Student: A tyrosine on one of the target's helices, near two acidic residues, stands out at this site. The target is a bacterial ArsR-family regulatory protein from Pseudomonadota: MSEKTTHPSVEEIELSAVLAALVDAKRRYIVQEFLKLEKGTERHCSAFNLNLSKATTSHHFRKLREAGLISQTDLGNRSVATLRYDDIEQRFPGLLALIANEDNDGVTS

The binder is a nanobody, numbered sequentially rather than by an antibody scheme, and starts as: EVQLVESGGGLVQTGDSLRLSCAASGSIFSFSNVAWFRQAPGKQRELVARVFSQGGTLYADFAKVRFTISRDTAKQTVYLQMSSLRPEDTAVYYCAVESSSDYYWGQGTQVTVSS

Backbone model:
């Protein structure tokens, strides 16, 4: 059984859902790491060196996806994610800049 | 038409400072995120720093301590102040305006740091 990955449209992205997803410091770290890349760059979840179980990592990415912060694409043998940079900038100007300025050096230890 | 012109590159010694400038026609820098990227020969282009239209900055890990990005909207110019330069900073430096669907790129300015 396969399940199609779904994402909120730009207009469906809600502030409360985004804030709830961003309460967790590891999820803010993931967003910061995407912001250090060229816009639109895709990454597998393992590229973030979270030092977490696969299940815990998948949970964090699902929370980000459901809130509308990332887009995930199923490539059959793997899944890749990218930051929904333009959508978040459109809906919540300044939010990504706030996340970018946070010091998260201790999150991956 | 938007035109971006980088300047301020050159040959310097290890430990020196340089300030790169990126000038634009019109008021594009008032509304857009602006980034500096660099590319050394044979390597992939990499982000150096980003300044957001709403304020705030982001730096790649290698740049976080030694480089400062800033924007002067009155002059429609973005700067990259580089200090404590090292030979590994040798690259062509590009500024880019990050539009909603694509990038506008300058021609680049060469920075060469000798030991």
């Amino acid at each position: 059984m396969s399940e199609k990955t779904t994402h909120p449209s730009v207009e469906e992205i809600e502030l409360s859902a985004v804030l709830a997803a961003l309460v967790d410091a590891k999820r803010r770290y993931i967003v910061q790491e995407f912001l250090k890349l060229e816009k639109g760059t895709e990454r597998h979840c393992s590229a973030f060196n979270l030092n977490l179980s696969k299940a815990t990592t998948s949970h964090h990415f699902r929370k980000l996806r459901e809130a509308g912060l990332i887009s995930q694409t199923d490539l059959g043998n793997r899944s890749v994610a990218t930051l929904r940079y333009d959508d978040i900038e459109q809906r919540f100007p300044g939010l990504l800049a706030l996340i970018a300025n946070e010091d998260n050096d201790g999150v991956t230890s | 038409e938007v035109q971006l012109v980088e300047s301020g590159g050159g040959l310097v010694q290890t430990g020196d400072s340089l300030r790169l400038s990126c000038a634009a026609s019109g008021s594009i820098f008032s509304f857009s995120n602006v980034a500096w990227f660099r590319q050394a020969p044979g390597k992939q282009r990499e982000l150096v720093a980003r300044v957001f239209s709403q304020g705030g900055t982001l730096y790649a890990d290698f740049a976080k301590v030694r480089f400062t990005i800033s924007r002067d909207t009155a002059k429609q110019t973005v700067y990259l102040q580089m200090s404590s330069l090292r030979p590994e900073d040798t690259a062509v430096y590009y500024c880019a305006v990050e539009s909603s669907s694509d990038y506008y790129w300058g021609q680049g300015t060469q920075v060469t740091v000798s030991s």

Tutor: That is the target's Tyr85, near Asp86 and Glu89. All the structures and binding changes here are computed predictions, not observations.

Student: Is the binder predicted to bind more strongly with arginine 50 to valine, in CDR2?

Tutor: No, it appears to bind far more weakly. Arg50 hydrogen-bonds to the backbone of the target's Leu35 and Leu37. Valine's side chain cannot, which may be why no reliable binding arrangement emerges. Arginine stays.

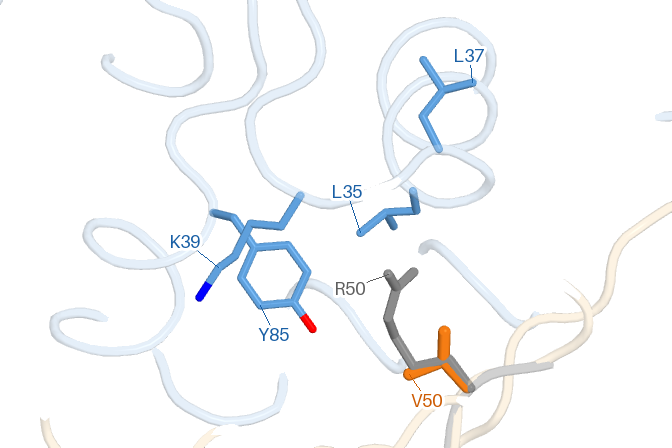
Arginine 50 (gray) to valine (orange), overlaid on the earlier pose, with target Leu35, Leu37, Lys39 and Tyr85 in blue. These views use one predicted model apiece and draw its polar contacts as dashes; some don't hold up in repeat predictions, and the text doesn't count them.

Student: Is asparagine 33 to lysine, in CDR1, favourable or unfavourable?

Tutor: Strongly unfavourable in the prediction. Asn33 hydrogen-bonds to the target's Tyr85 and Glu89. Lysine might seem suited to a glutamate, but the model cannot place this variant with confidence, perhaps because the side chain is too long.

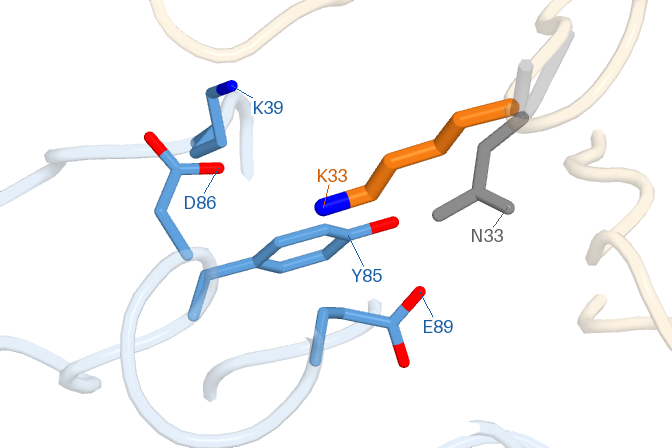
Asparagine 33 to lysine, overlaid on the earlier pose, with target Tyr85, Asp86 and Glu89.

Student: Would serine 101 to glycine, in CDR3, be worth keeping?

Tutor: Yes, predicted binding improves. The serine has no lasting contact with the target, whereas Gly101 makes a backbone hydrogen bond to the target's Asp86. Glycine's flexibility probably lets the loop turn toward it. This becomes the best design so far.

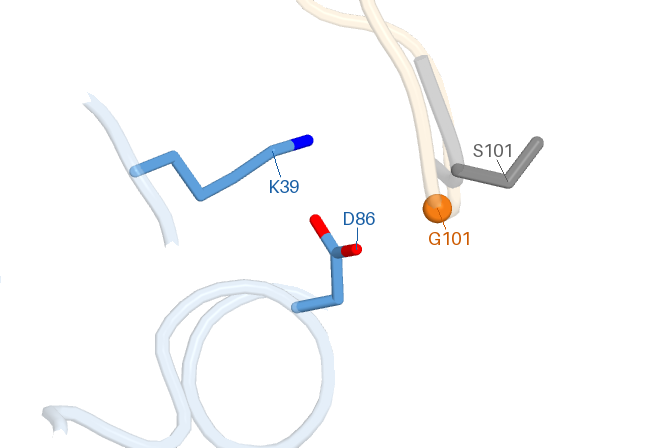
Serine 101 to glycine, with target Lys39 and Asp86.

Student: Is tyrosine 103 to aspartate, also in CDR3, neutral?

Tutor: No, it is predicted to help, and it carries forward. Tyr103 rests against the target's Lys39, while aspartate forms a salt bridge with it, so pairing that charge seems worth more than the ring. The binder's Arg50 also gains contact with the target's Tyr85.

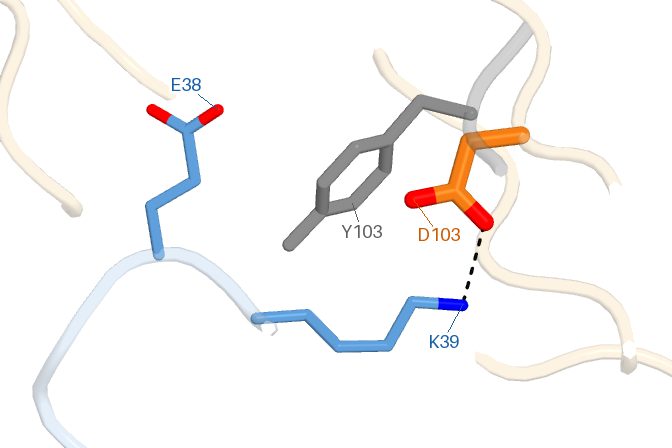
Tyrosine 103 to aspartate, with target Glu38 and Lys39.

Student: What is the likely effect of leucine 58 to tyrosine, in CDR2?

Tutor: A large predicted loss, so leucine stays. Both side chains touch the target's Leu35, Lys36 and Ala100, but the salt bridge from the binder's Asp61 to Lys36 disappears. The bigger ring may disturb the fit around that lysine.

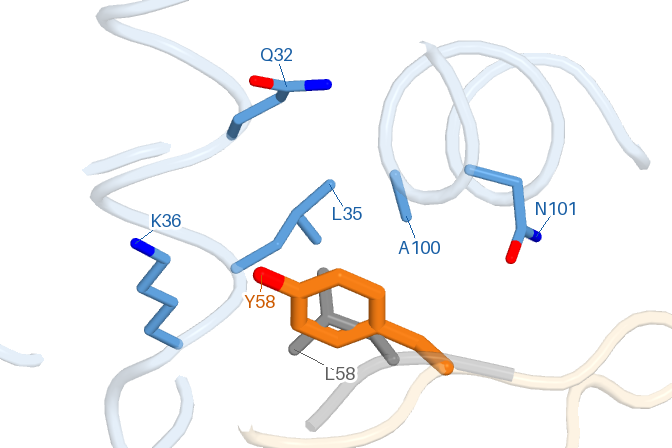
Leucine 58 to tyrosine, with target Leu35, Lys36 and Ala100.

Student: How about glycine 56 to phenylalanine, in the same loop? Worth it?

Tutor: Probably, as a gain is predicted. Glycine only grazes the target's Asn101, whereas phenylalanine lies against Ala97, Leu98 and Asn101. Covering this largely nonpolar helix surface apparently outweighs two new like-charge approaches: binder Lys64 to target Lys36, and binder Asp103 to target Asp86. Phe56 joins Gly101 and Asp103 in the best design so far.

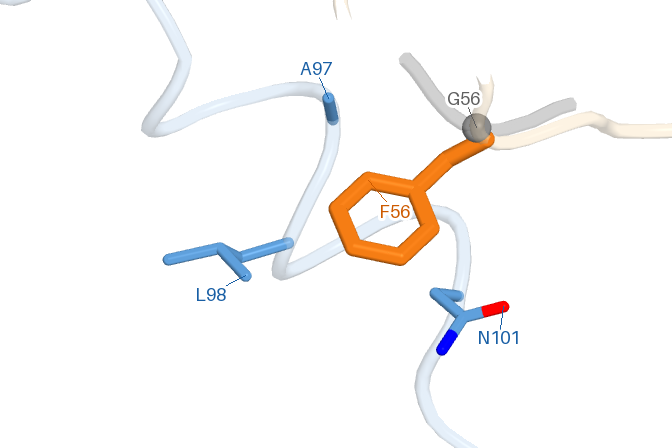
Glycine 56 to phenylalanine, with target Ala97, Leu98 and Asn101.

Student: Does serine 99 to alanine, in CDR3, strengthen predicted binding?

Tutor: No, it appears comparable. Either residue hydrogen-bonds to the target's Lys39 through its backbone, so the hydroxyl seems dispensable. The mutation is not adopted.

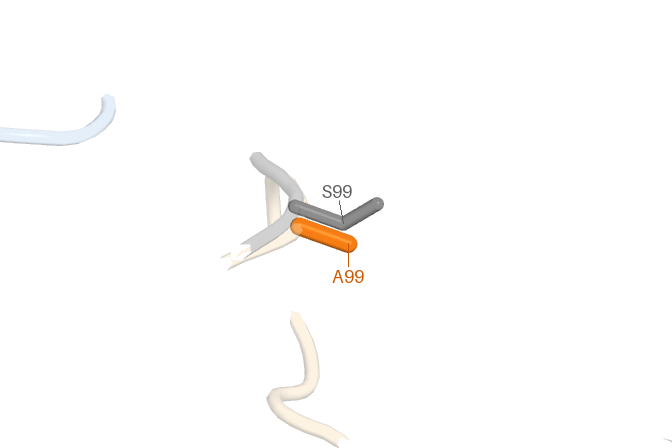
Serine 99 to alanine, with no target residue near enough to draw.

Student: Is glutamine 54 to isoleucine, in CDR2, favourable or unfavourable?

Tutor: Neither; it looks neutral in the model. Glutamine touches the target's Gly94 and isoleucine touches Ala97 instead, seemingly an even trade. Glutamine stays.

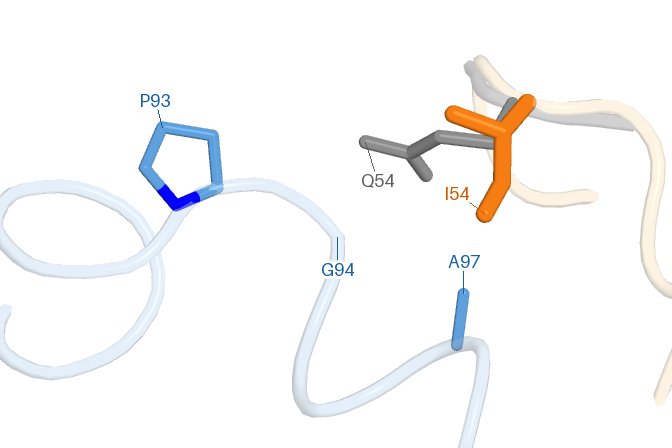
Glutamine 54 to isoleucine, with target Pro93, Gly94 and Ala97.

Student: Would asparagine 33 to tyrosine be worth keeping?

Tutor: No, predicted binding declines sharply. The ring leans on the target's Tyr85, but Asn33's hydrogen bonds to Tyr85 and Glu89 are gone. The binder's Glu98 trades its hydrogen bond to Tyr85 for a salt bridge with Lys39, and its Phe52 loses the target's Leu96. The binder's Ser32 picks up Tyr85, evidently without compensating. Together with the lysine result, this suggests a small polar residue fits best.

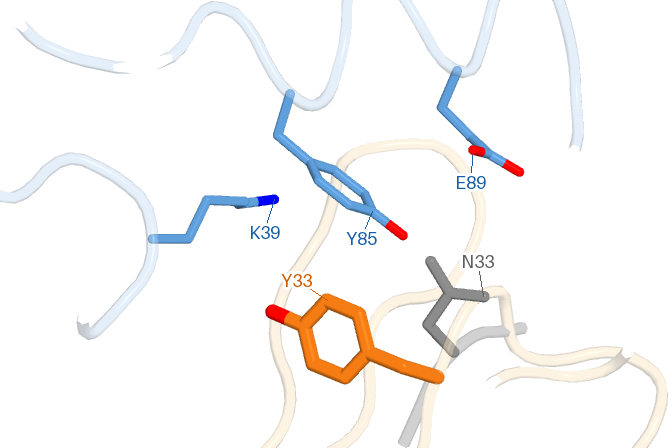
Asparagine 33 to tyrosine, with target Lys39, Tyr85 and Glu89.

Student: Is serine 100 to isoleucine, in CDR3, neutral?

Tutor: No, it is predicted to be very detrimental. Serine just brushes the target's Asp86 and Gln90, while isoleucine meets Leu37 instead, and the binder's Asn33 loses its hydrogen bond to Glu89. A shift in the loop or the docking may be responsible. Serine stays.

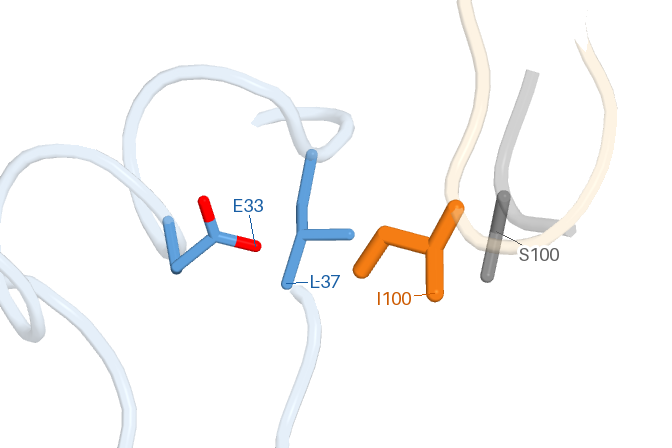
Serine 100 to isoleucine, with the old binder overlaid on the new pose, beside target Glu33 and Leu37.

Student: What is the likely effect of leucine 58 to tryptophan?

Tutor: A large loss in predicted binding. Tryptophan keeps the target's Lys36 and Ala100, adding a hydrogen bond to Ala100's backbone, but gives up Leu35. The binder's Thr57 gains a backbone hydrogen bond to Asn101, yet Arg50 loses Leu37 and Phe56 loses Asn101. As with tyrosine, Asp61's salt bridge to Lys36 breaks, suggesting too little room for a large ring.

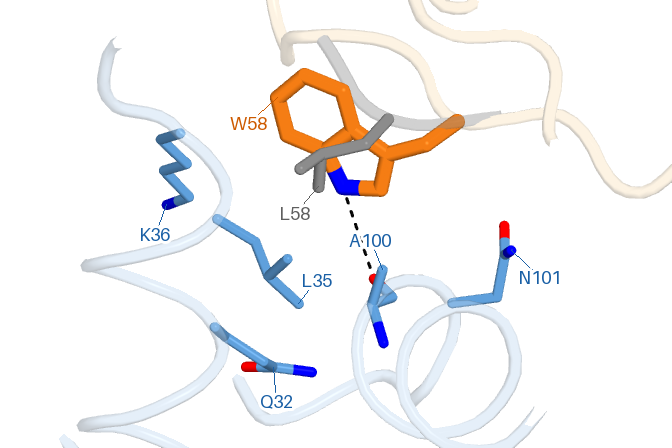
Leucine 58 to tryptophan, with target Leu35, Lys36, Ala100 and Asn101.

Student: I am thinking about phenylalanine 52 to valine, in CDR2. Worth it?

Tutor: Probably not; binding is predicted to fall steeply. Phe52 nestles against the target's Leu96, Ala97 and Ala100. Valine is presumably too small to cover that hydrophobic patch, and no dependable complex is predicted.

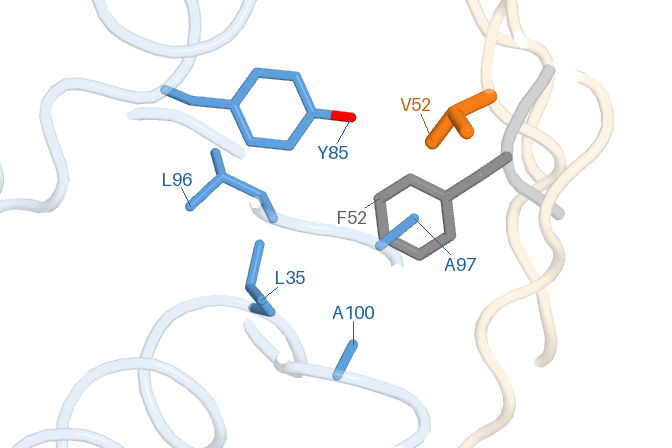
Phenylalanine 52 to valine, with target Leu96, Ala97 and Ala100.

Student: Is phenylalanine 52 to tryptophan predicted to bind more strongly?

Tutor: No, it appears weaker. Tryptophan keeps those contacts, reaches the target's Leu35 and hydrogen-bonds to Glu89, while the binder's Thr57 gains a backbone hydrogen bond to Asn101. However, the binder's Glu98 loses its hydrogen bond to Tyr85. The extra bulk may cost more than the new contacts return, so phenylalanine stays.

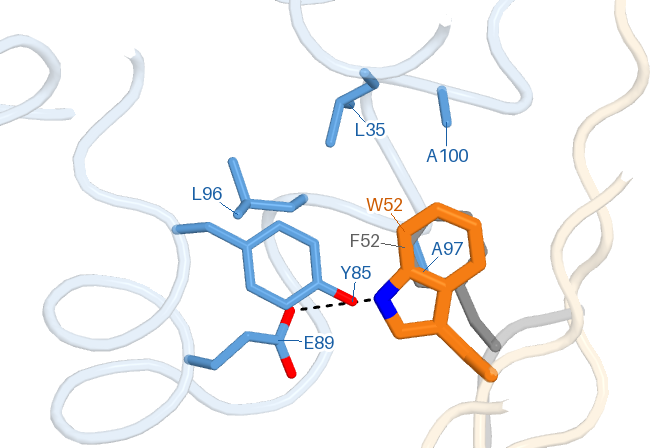
Phenylalanine 52 to tryptophan, with target Leu35, Tyr85, Glu89 and Leu96.

Student: Is glutamine 54 to leucine favourable or unfavourable?

Tutor: Unfavourable, by the prediction, and it is dropped. Both residues touch the target's Gly94, so the contacts do not explain the decline.

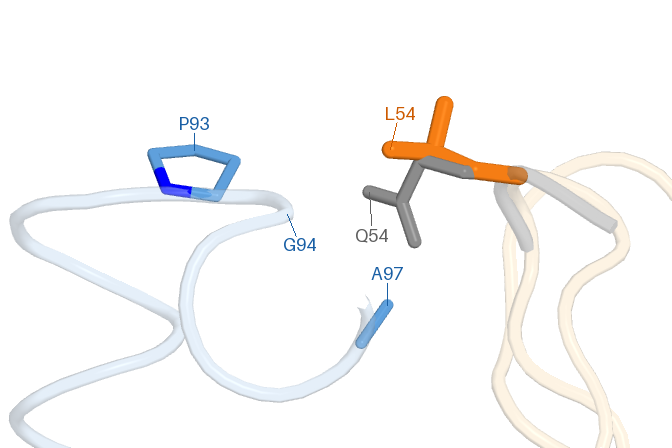
Glutamine 54 to leucine, with target Pro93, Gly94 and Ala97.

Student: Would arginine 50 to phenylalanine be worth keeping?

Tutor: No, predicted binding drops heavily, with no trustworthy arrangement of the complex. A ring could conceivably replace Arg50's contact with the target's Tyr85, but like valine it cannot supply the hydrogen bonds to the Leu35 and Leu37 backbone.

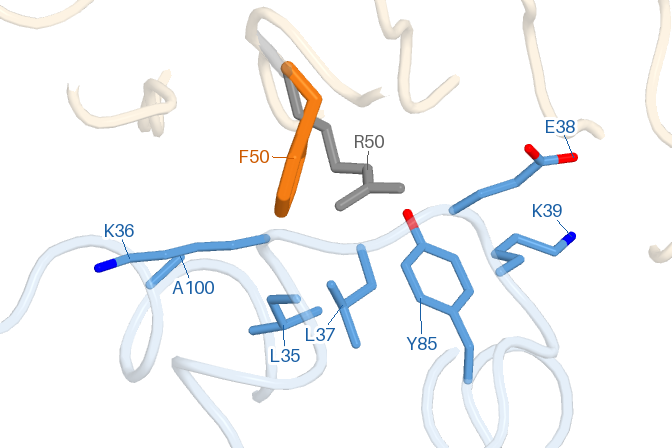
Arginine 50 to phenylalanine, overlaid on the earlier pose, with target Leu35, Leu37 and Tyr85.

Student: Is phenylalanine 52 to leucine neutral?

Tutor: No, it is highly detrimental in the model, which finds no convincing placement. Hydrophobicity alone seems insufficient against the target's Leu96, Ala97 and Ala100. Given valine and tryptophan too, the patch appears to prefer a flat ring of phenylalanine's size.

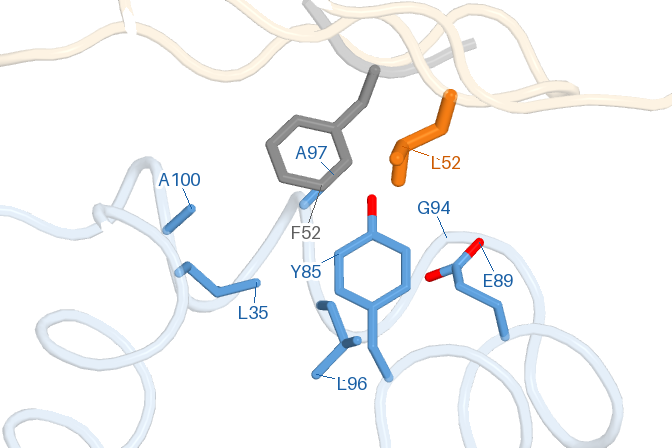
Phenylalanine 52 to leucine, with target Leu96, Ala97 and Ala100.

Student: Which design is best overall?

Tutor: The one combining serine 101 to glycine, tyrosine 103 to aspartate and glycine 56 to phenylalanine. It is predicted to bind far better than the start, through a confidently modelled interface: EVQLVESGGGLVQTGDSLRLSCAASGSIFSFSNVAWFRQAPGKQRELVARVFSQGFTLYADFAKVRFTISRDTAKQTVYLQMSSLRPEDTAVYYCAVESSGDDYWGQGTQVTVSS

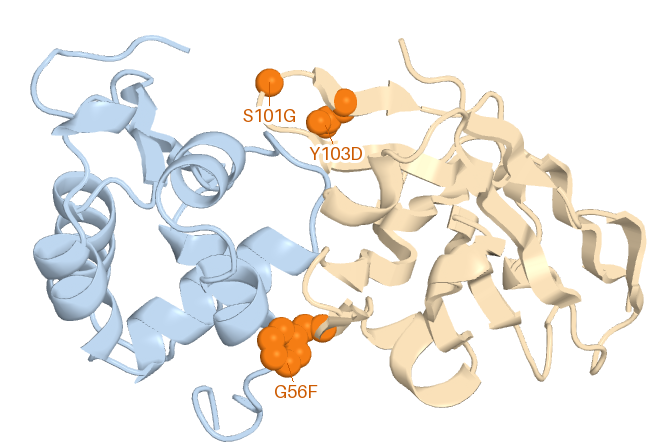
The final complex, with the target pale blue, the binder pale orange and the changed side chains as orange spheres.

Student: So what does this target want from a binder?

Tutor: The predictions favour phenylalanines at binder positions 52 and 56, covering the target's helix from Leu96 to Asn101. They favour Arg50 for hydrogen bonds to the Leu35 and Leu37 backbone, and a compact Asn33 for Tyr85 and Glu89. Acidic residues suit the target's lysines, with Asp61 pairing with Lys36 and Asp103 with Lys39, while a flexible Gly101 reaches Asp86. The binder's framework also meets the target's Glu38 through Phe37, Arg45 and Trp105, though no mutation tests these.

Alanine at binder position 99 and isoleucine at 54 are tolerated without predicted gain. The predictions argue against nonpolar replacements at 50, long or bulky residues at 33, smaller or larger ones at 52, large rings in place of Leu58, leucine at 54 and isoleucine at 100.